# A nanobody against a bacterial YlxR family protein: side chains at the interface

## The site and the starting design

A leucine held between two arginines marks the centre of this site. It offers a nonpolar surface in strongly basic surroundings, so a binder must satisfy both characters at once. The target is a YlxR family protein from bacteria, and the sequence shown may be one domain of it. The binder is a nanobody, a single antibody domain that makes contact mainly through three loops, CDR1 to CDR3. The structures and the effects on binding alike come from a structure prediction model's own scoring of the interface, not from measurement.

Target sequence: MKGHIPERTCVGCRRKAPKGQFVRVARAPGGGVSIDPTGRSPGRGAYVCPREGCVRQARKRRALSRALRVEVDEGFYDELLRYVLRLRGPQD

Starting binder sequence: EVQLVESGGGLVQAGGSLGLSCSASGLISNILRMGWYRQAPGKQREFVARIIPGVGPKYADTVKGRFTISRDNAKNTVYLQMNSLKPEDTAVYYCSSRDLFLSDYWGQGTLVTVSS

Co-folded model of the target and the binder:
């Protein structure tokens, strides 16, 4: 759509914003779950703010499992947390 | 693939104010973090401020309360308003960005000189 940026909702805090403000987590058609920096990987997507609190809240509520319709294990939430911390930068 | 261009540097008297801006161009759709670092003569580059949409700003303790970072996401431009400037704020100020692939980009720098 010209001039329109689709909005998404954070699965942790429920904030709505243009999708470029979020980290996308994708479930591939073959079933794997991964962080999608391109925003274009095929499959179902879930969105989370690049914020530690939102990742922790999504973990607590099992929000990625619900949004992606697949069990998302604790190891993935650890990976996502590390990724979000690296987006913040090394001098925090 | 991303170009950052700073502007607004110059000479200002202690106690004064100065605003910096940084425009991003190129493959900017994946830029998430934007911020500012500075390097004084003979010193290492140090963090000043950064801003991430939805997360908000973070400041170095040395500038907290005096500097304000803001961002216009539609223009991919980040701003640094510097108030109550001190001679120790004299430095080259560099714009920085980090994309979703964790790649860092740097501008050429803009000189800020604060005189007594």
């Amino acid at each position: 759509m010209k001039g329109h940026i689709p909005e998404r909702t954070c699965v942790g805090c429920r904030r709505k914003a243009p999708k470029g403000q979020f980290v996308r987590v994708a479930r591939a058609p073959g079933g794997g779950v991964s962080i999608d920096p391109t925003g274009r990987s095929p499959g179902r997507g879930a969105y989370v703010c690049p914020r530690e609190g939102c990742v922790r809240q999504a973990r607590k509520r099992r929000a990625l499992s619900r949004a992606l319709r697949v069990e998302v294990d604790e190891g993935f939430y650890d990976e996502l947390l590390r990724y979000v911390l690296r987006l913040r930068g090394p001098q925090d | 693939e991303v170009q950052l261009v700073e502007s607004g540097g110059g000479l200002v008297q202690a106690g004064g104010s100065l605003g910096l801006s940084c425009s991003a161009s190129g493959l900017i759709s994946n830029i998430l973090r934007m911020g500012w670092y500075r390097q004084a003569p003979g010193k290492q580059r140090e963090f000043v401020a950064r801003i991430i949409p939805g997360v908000g700003p973070k400041y170095a303790d040395t500038v907290k309360g005096r500097f304000t970072i803001s961002r216009d996401n539609a223009k991919n431009t980040v701003y640094l308003q510097m108030n109550s400037l001190k001679p120790e704020d004299t430095a080259v100020y560099y714009c920085s960005s980090r994309d979703l692939f964790l790649s860092d980009y740097w501008g050429q720098g803009t000189l800020v000189t604060v005189s007594s």

Residues are numbered sequentially along each chain, not by an antibody scheme. The leucine is the target's Leu87, between Arg86 and Arg88. In the starting design, the binder's Leu32, Arg98, Leu100 and Leu102 pack on it. Arg98 also hydrogen-bonds to the backbone of target Arg86, and binder Arg33 to that of target Arg88. The binder's Ile52 and Val55, in CDR2, cover target Arg88, Pro50 and Arg51, while its Phe101 packs on target Pro37 and Thr38.

Each candidate below is compared with the parent sequence, the best design up to that point. A candidate predicted to bind better becomes the new parent.

## The CDR2 tip and the base of CDR3

Assessed with aspartate in place of Gly54, at the tip of CDR2, the binder is predicted to underperform the parent sequence, which stays in place. Gly54 makes only slight contact with the target's Arg15, Gln21 and Arg51. Asp54 packs on target Arg15 and forms a salt bridge with it, a sensible pairing of charges. No contact is lost, so the contacts do not explain the result.

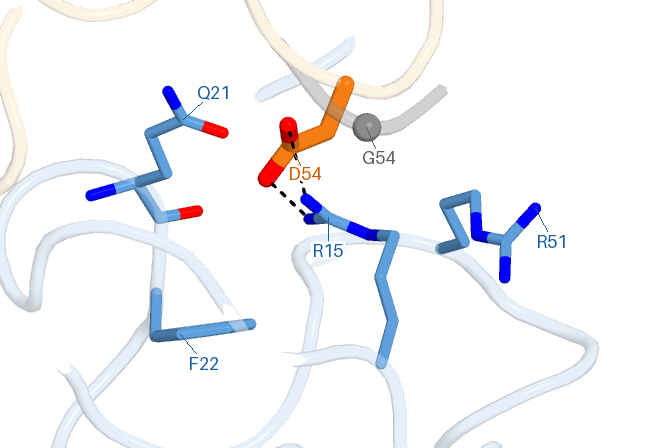
Aspartate in place of Gly54, with the old side chain in gray, the new one in orange and target residues Arg15, Gln21, Phe22 and Arg51 in blue. Each close-up shows one of several predicted models, with close polar atoms joined by dashes; some don't hold up in repeat predictions, and the text doesn't count them.

For the binder in complex with the target, phenylalanine in place of Arg98, in CDR3, is predicted to be an affinity-reducing change, and the parent is kept. Arg98 packs on target Leu87 and hydrogen-bonds to the backbone of target Arg86. Phe98 keeps the packing but, lacking a polar group, cannot keep the hydrogen bond, which probably accounts for the loss. Binder Arg33 gains a hydrogen bond to the backbone of Leu87, while binder Arg50 loses its salt bridge with target Asp92.

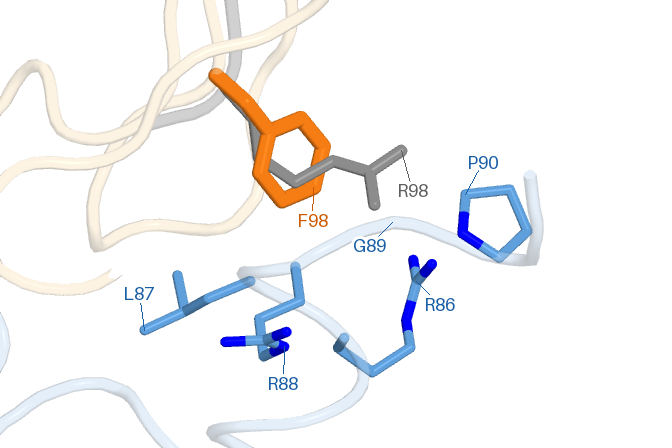
Phenylalanine in place of Arg98, near target residues Arg86, Leu87, Arg88, Gly89 and Pro90.

With glycine in place of Asp99 and aspartate in place of Leu100, both in CDR3, the overall complex is predicted to be much more loosely bound, and the parent remains. Asp99 hardly meets the target, whereas Leu100 packs on target Pro37 and Leu87 and its backbone hydrogen-bonds to Tyr83. The model settles on no reliable placement for the pair. A charged Asp100 probably suits that nonpolar surface poorly, but the two edits are not separated.

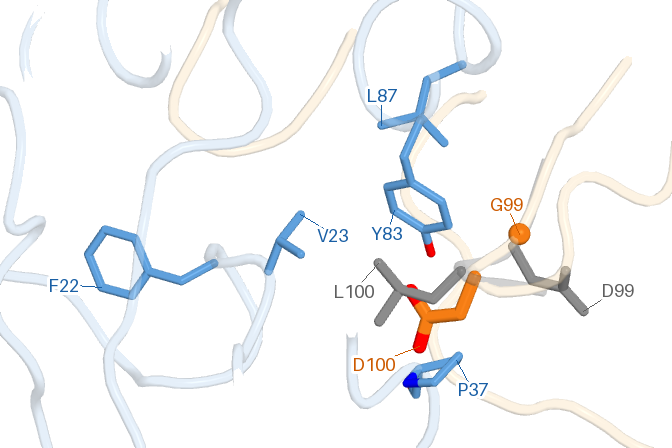
Glycine in place of Asp99 and aspartate in place of Leu100, near target residues Phe22, Val23, Pro37, Tyr83 and Leu87.

Were the binder to take on tryptophan in place of Gly54, the predicted result would be a loss of binding, so the parent is unchanged. Trp54 packs on target Arg15, Ala17, Gln21, Cys49 and Arg51 and hydrogen-bonds to Gln21, far more than Gly54 manages. Meanwhile, neighbouring Val55 no longer packs on target Pro50. The bulk of tryptophan may cost more than its new contacts return.

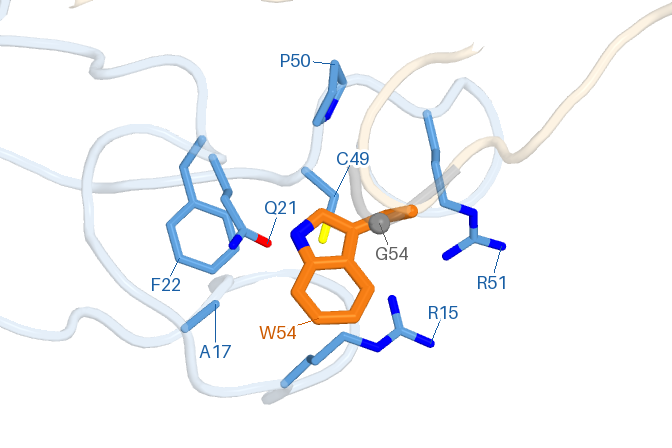
Tryptophan in place of Gly54, near target residues Arg15, Ala17, Gln21, Phe22, Cys49, Pro50 and Arg51.

Predicted affinity class for aspartate in place of Val55 together with glutamate in place of Arg98: severely compromised, with the parent retained. Val55 packs on target Pro50 and Arg51, and Arg98 holds Leu87 and the backbone of Arg86. The variant's pose is too uncertain to read contacts from. Negative charge might be expected to suit the target's arginines, but the pair gives up a nonpolar side chain and an arginine's hydrogen bond, and either loss could matter.

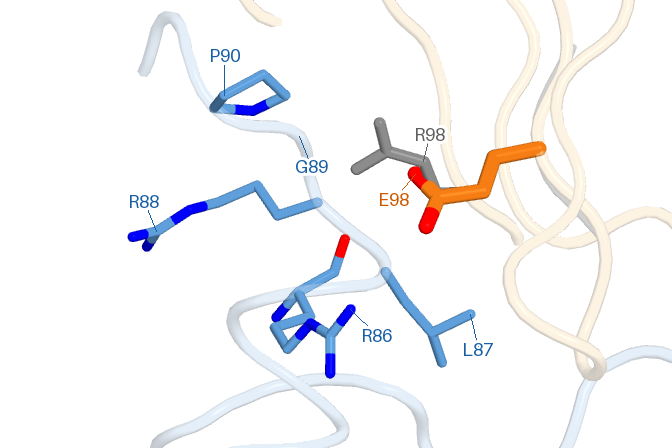
Glutamate in place of Arg98, laid onto the earlier design's pose, near target residues Arg86, Leu87, Arg88, Gly89 and Pro90.

## CDR3 and CDR1 around the central leucine

Assessed with phenylalanine in place of Leu102, in CDR3, the binder is predicted to underperform the parent sequence, which is not replaced. Both side chains pack on target Tyr83, Arg86 and Leu87. Elsewhere, binder Leu32 loses its packing on Leu87 and binder Leu100 its packing on Pro37. The larger aromatic ring may disturb these neighbours.

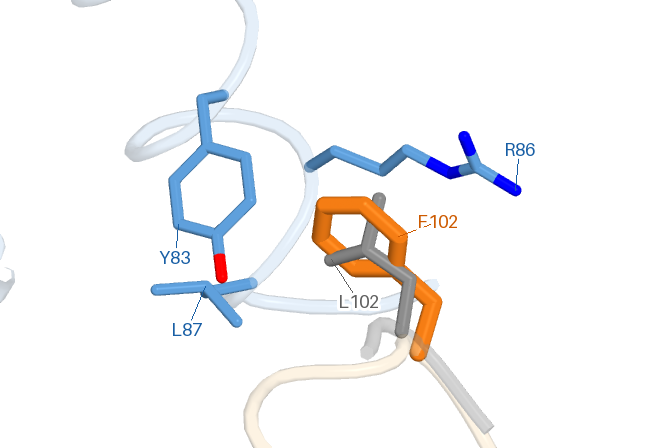
Phenylalanine in place of Leu102, near target residues Tyr83, Arg86 and Leu87.

For the binder in complex with the target, aspartate in place of Asn30, in CDR1, is predicted to be an affinity-reducing change, and the parent carries on. Asn30 only grazes target Pro37 and Thr38, and Asp30 only grazes Pro37. So small a difference does not explain the result.

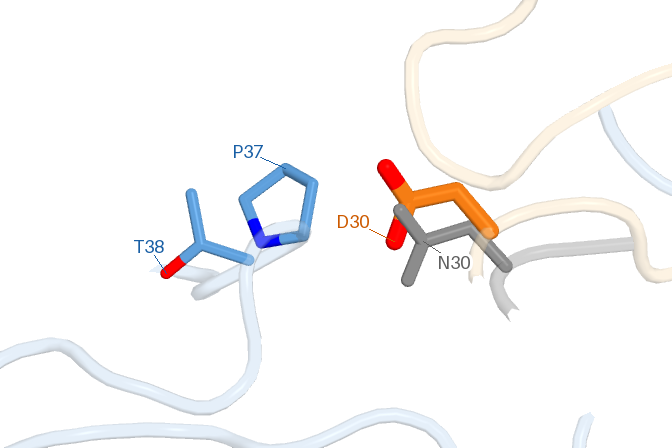
Aspartate in place of Asn30, near target residues Pro37 and Thr38.

With glycine in place of Leu100, the overall complex is predicted to be more tightly bound, and this candidate becomes the parent sequence. Gly100 gives up the packing on target Pro37 and Leu87 but keeps the backbone hydrogen bond to Tyr83. The backbone of binder Ile28 gains a hydrogen bond to target Arg40. Against that, binder Leu32 leaves Gln21 and Pro50, and binder Arg33 no longer packs on Arg88. The leucine side chain seems dispensable, though the contacts do not show clearly where the gain arises.

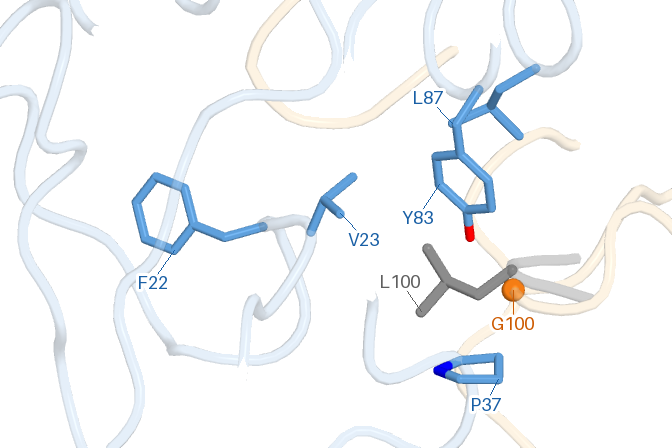
Glycine in place of Leu100, near target residues Phe22, Val23, Pro37, Tyr83 and Leu87.

## The CDR2 strand and the CDR3 tip

Were the binder to take on lysine in place of Ile52, in CDR2, the predicted result would be a large loss of binding, and the glycine-100 parent stands. Ile52 packs on target Pro50 and Arg88; Lys52 has only a glancing contact with Pro50. Binder Arg33, Phe47 and Arg50 gain contacts with target Gly89, Gln91 and Asp92 respectively, while Val55 loses Pro50. A positive side chain is probably a poor neighbour for Arg88.

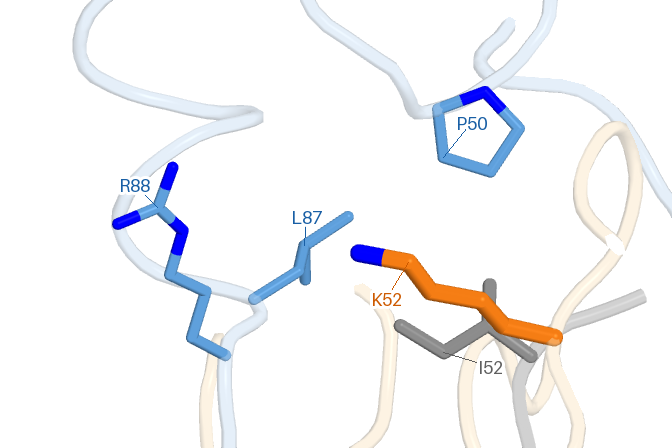
Lysine in place of Ile52, near target residues Pro50, Leu87 and Arg88.

Predicted affinity class for valine in place of Gly100: severely compromised, so glycine stays. Val100 packs on target Pro37 and retains the backbone hydrogen bond to Tyr83. However, binder Ile28 loses its hydrogen bond to Arg40 and binder Ile52 its packing on Pro50. A side chain at position 100, even a nonpolar one, may crowd the interface.

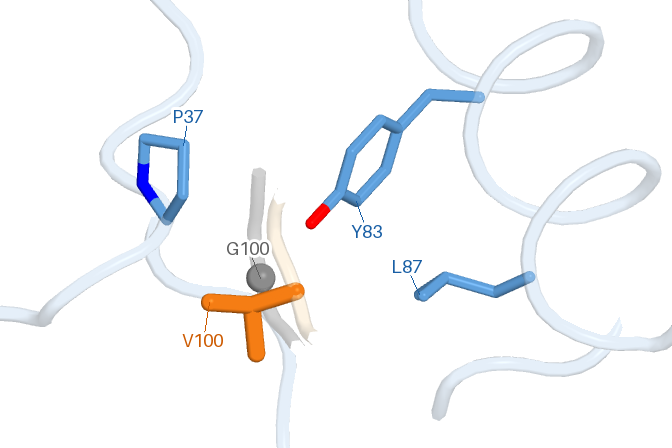
Valine in place of Gly100, near target residues Pro37, Tyr83 and Leu87.

Assessed with lysine in place of Asn30 and tyrosine in place of Asp99, the binder is predicted to underperform the parent sequence by a wide margin, and the parent is kept. Asn30 packs on target Gly20; Lys30 instead packs on Thr38 and hydrogen-bonds to the backbone of Phe22. Asp99 makes slight contact with Leu87, and Tyr99 finds no lasting partner. Binder Arg50 gains packing on Asp92. These contacts do not explain so large a drop, nor show which edit is responsible.

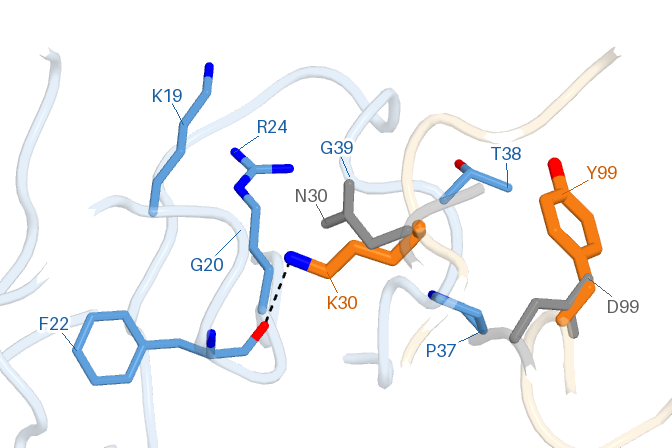
Lysine in place of Asn30 and tyrosine in place of Asp99, near target residues Lys19, Gly20, Phe22, Arg24, Pro37, Thr38 and Gly39.

For the binder in complex with the target, arginine in place of Gly100 is predicted to be an affinity-reducing change, and the parent is unchanged. Arg100 hydrogen-bonds to the backbone of target Gly20 and Phe22, packs on Pro37 and keeps the backbone hydrogen bond to Tyr83. Binder Arg50 also gains packing on Asp92, but Ile28 loses its hydrogen bond to Arg40. As with valine, the size of the side chain may outweigh what it touches.

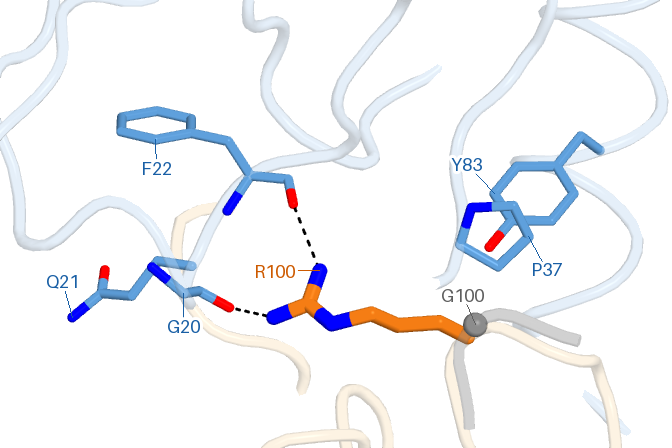
Arginine in place of Gly100, near target residues Gly20, Gln21, Phe22, Pro37 and Tyr83.

With aspartate in place of both Arg33 and Arg98, the overall complex is predicted to be much more loosely bound, and the parent remains. Arg33 touches target Leu87, Arg88 and Gly89 only lightly, while Arg98 packs on Leu87 and hydrogen-bonds to the backbone of Arg86 and Leu87. No trustworthy pose emerges for the variant. Losing Arg98's hydrogen bonds is a likely contributor, but the edits come together.

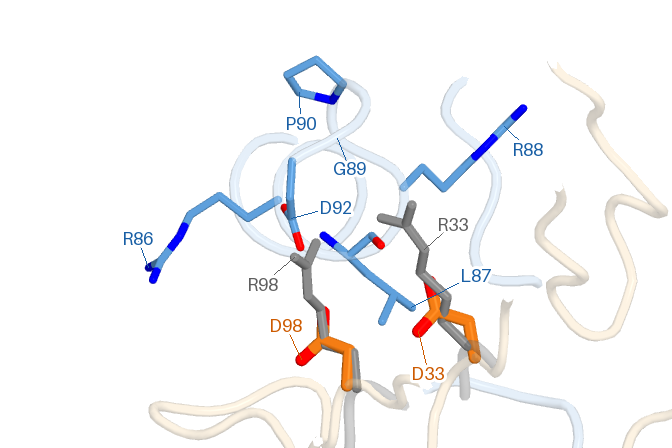
Aspartate in place of Arg33 and Arg98, laid onto the earlier design's pose, near target residues Arg86, Leu87, Arg88, Gly89, Pro90 and Asp92.

## CDR1 and its neighbours

Were the binder to take on arginine in place of Leu32, in CDR1, the predicted result would be an improvement in binding, and this candidate becomes the parent sequence. Leu32 packs on target Leu87; Arg32 does too, and adds a hydrogen bond to the backbone of Phe22. The backbone of binder Gly54 gains hydrogen bonds to Arg15 and Arg51. In exchange, Ile28 loses Arg40, Ile52 loses Pro50 and Val55 loses Arg51. Arginine's combination of length and polarity probably helps here.

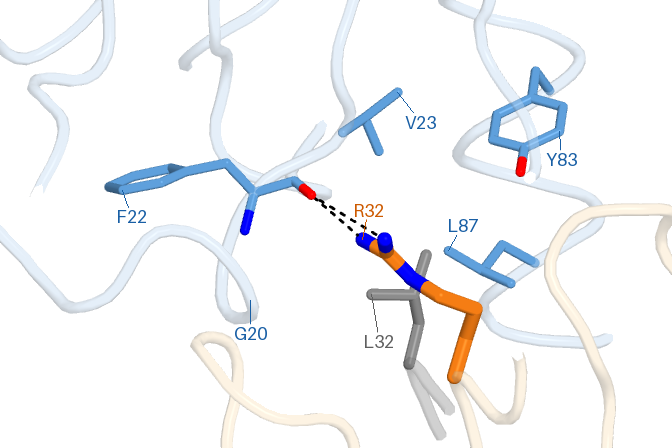
Arginine in place of Leu32, near target residues Gly20, Phe22, Val23, Tyr83 and Leu87.

Predicted affinity class for serine in place of Gly54 together with glutamine in place of Phe101: severely compromised, leaving the arginine-32 parent in place. The backbone of Gly54 hydrogen-bonds to target Arg15 and Arg51; Ser54 instead packs on Gln21 and hydrogen-bonds to its backbone. Phe101 packs on Pro37 and Thr38, which Gln101 scarcely reaches. Binder Arg32 gains a hydrogen bond to the backbone of Pro37. The lost aromatic packing is a plausible cause, but the change at position 54 may contribute.

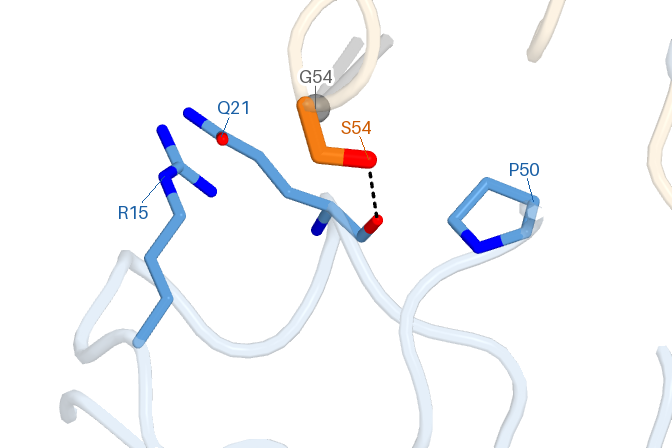
Serine in place of Gly54, near target residues Arg15, Gln21 and Pro50.

Assessed with valine in place of Ile28 and leucine in place of Arg33, both in CDR1, the binder is predicted to outperform the parent sequence, and it becomes the new parent. Neither Ile28 nor Val28 holds a lasting contact. Arg33 hydrogen-bonds to the backbone of target Arg88, whereas Leu33 only brushes Leu87 and Gln91. New hydrogen bonds join binder Ser29 to Arg40, Tyr37 to the backbone of Gln91, and Ser96 to Gln91. Removing a positive charge near Arg88 may help, but the edits are not separated.

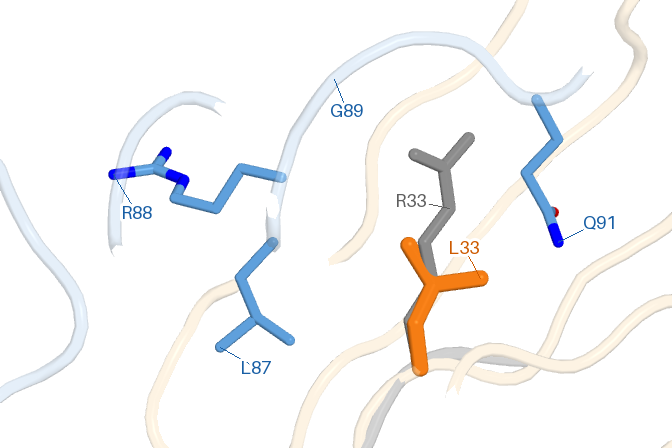
Leucine in place of Arg33, near target residues Leu87, Arg88, Gly89 and Gln91.

## The best design

The overall best is this last parent, which carries valine 28, arginine 32, leucine 33 and glycine 100. It is predicted to bind far better than the starting design, and its modelled interface is confident.

Best binder sequence: EVQLVESGGGLVQAGGSLGLSCSASGLVSNIRLMGWYRQAPGKQREFVARIIPGVGPKYADTVKGRFTISRDNAKNTVYLQMNSLKPEDTAVYYCSSRDGFLSDYWGQGTLVTVSS

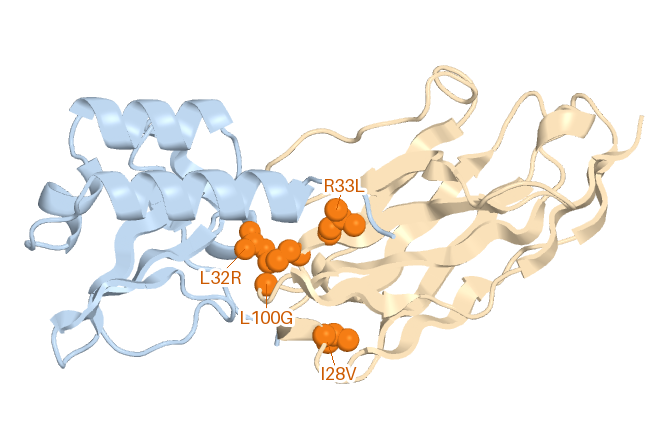
The whole final complex, with the target in pale blue, the binder in pale orange and the side chains that differ from the starting design as orange spheres.

## What this target wants from a binder

Around target Leu87, the predictions favor arginine at binder positions 32 and 98, where it can pack on the leucine and also hydrogen-bond to nearby target backbone. Phenylalanine at 98 loses that second role; acidic residues there fare much worse, though only in paired edits. Leucine suits position 102 better than phenylalanine.

Position 100 favors glycine over leucine, valine and arginine, each compared singly, while its backbone keeps the hydrogen bond to Tyr83. Position 54 also favors glycine: aspartate and tryptophan each lose ground alone, and serine does so in a pair. At both positions, a side chain that gains contacts can still weaken predicted binding.

Position 52 needs a nonpolar side chain beside Pro50 and Arg88, not lysine. Valine at 55 and phenylalanine at 101 probably matter for similar nonpolar packing, but their replacements were tested only alongside other edits. Leucine at 33 and valine at 28 are favored as a pair, with their separate shares unknown. Asparagine at 30 is preferred to aspartate, and its replacement by lysine is clouded by a second edit.

The basic surface makes acidic side chains tempting, yet every one introduced here, alone or in a pair, is predicted to weaken binding. The predictions favor arginines that reach the target's backbone, nonpolar side chains over its nonpolar patches, and glycine where the loops have little to gain from bulk.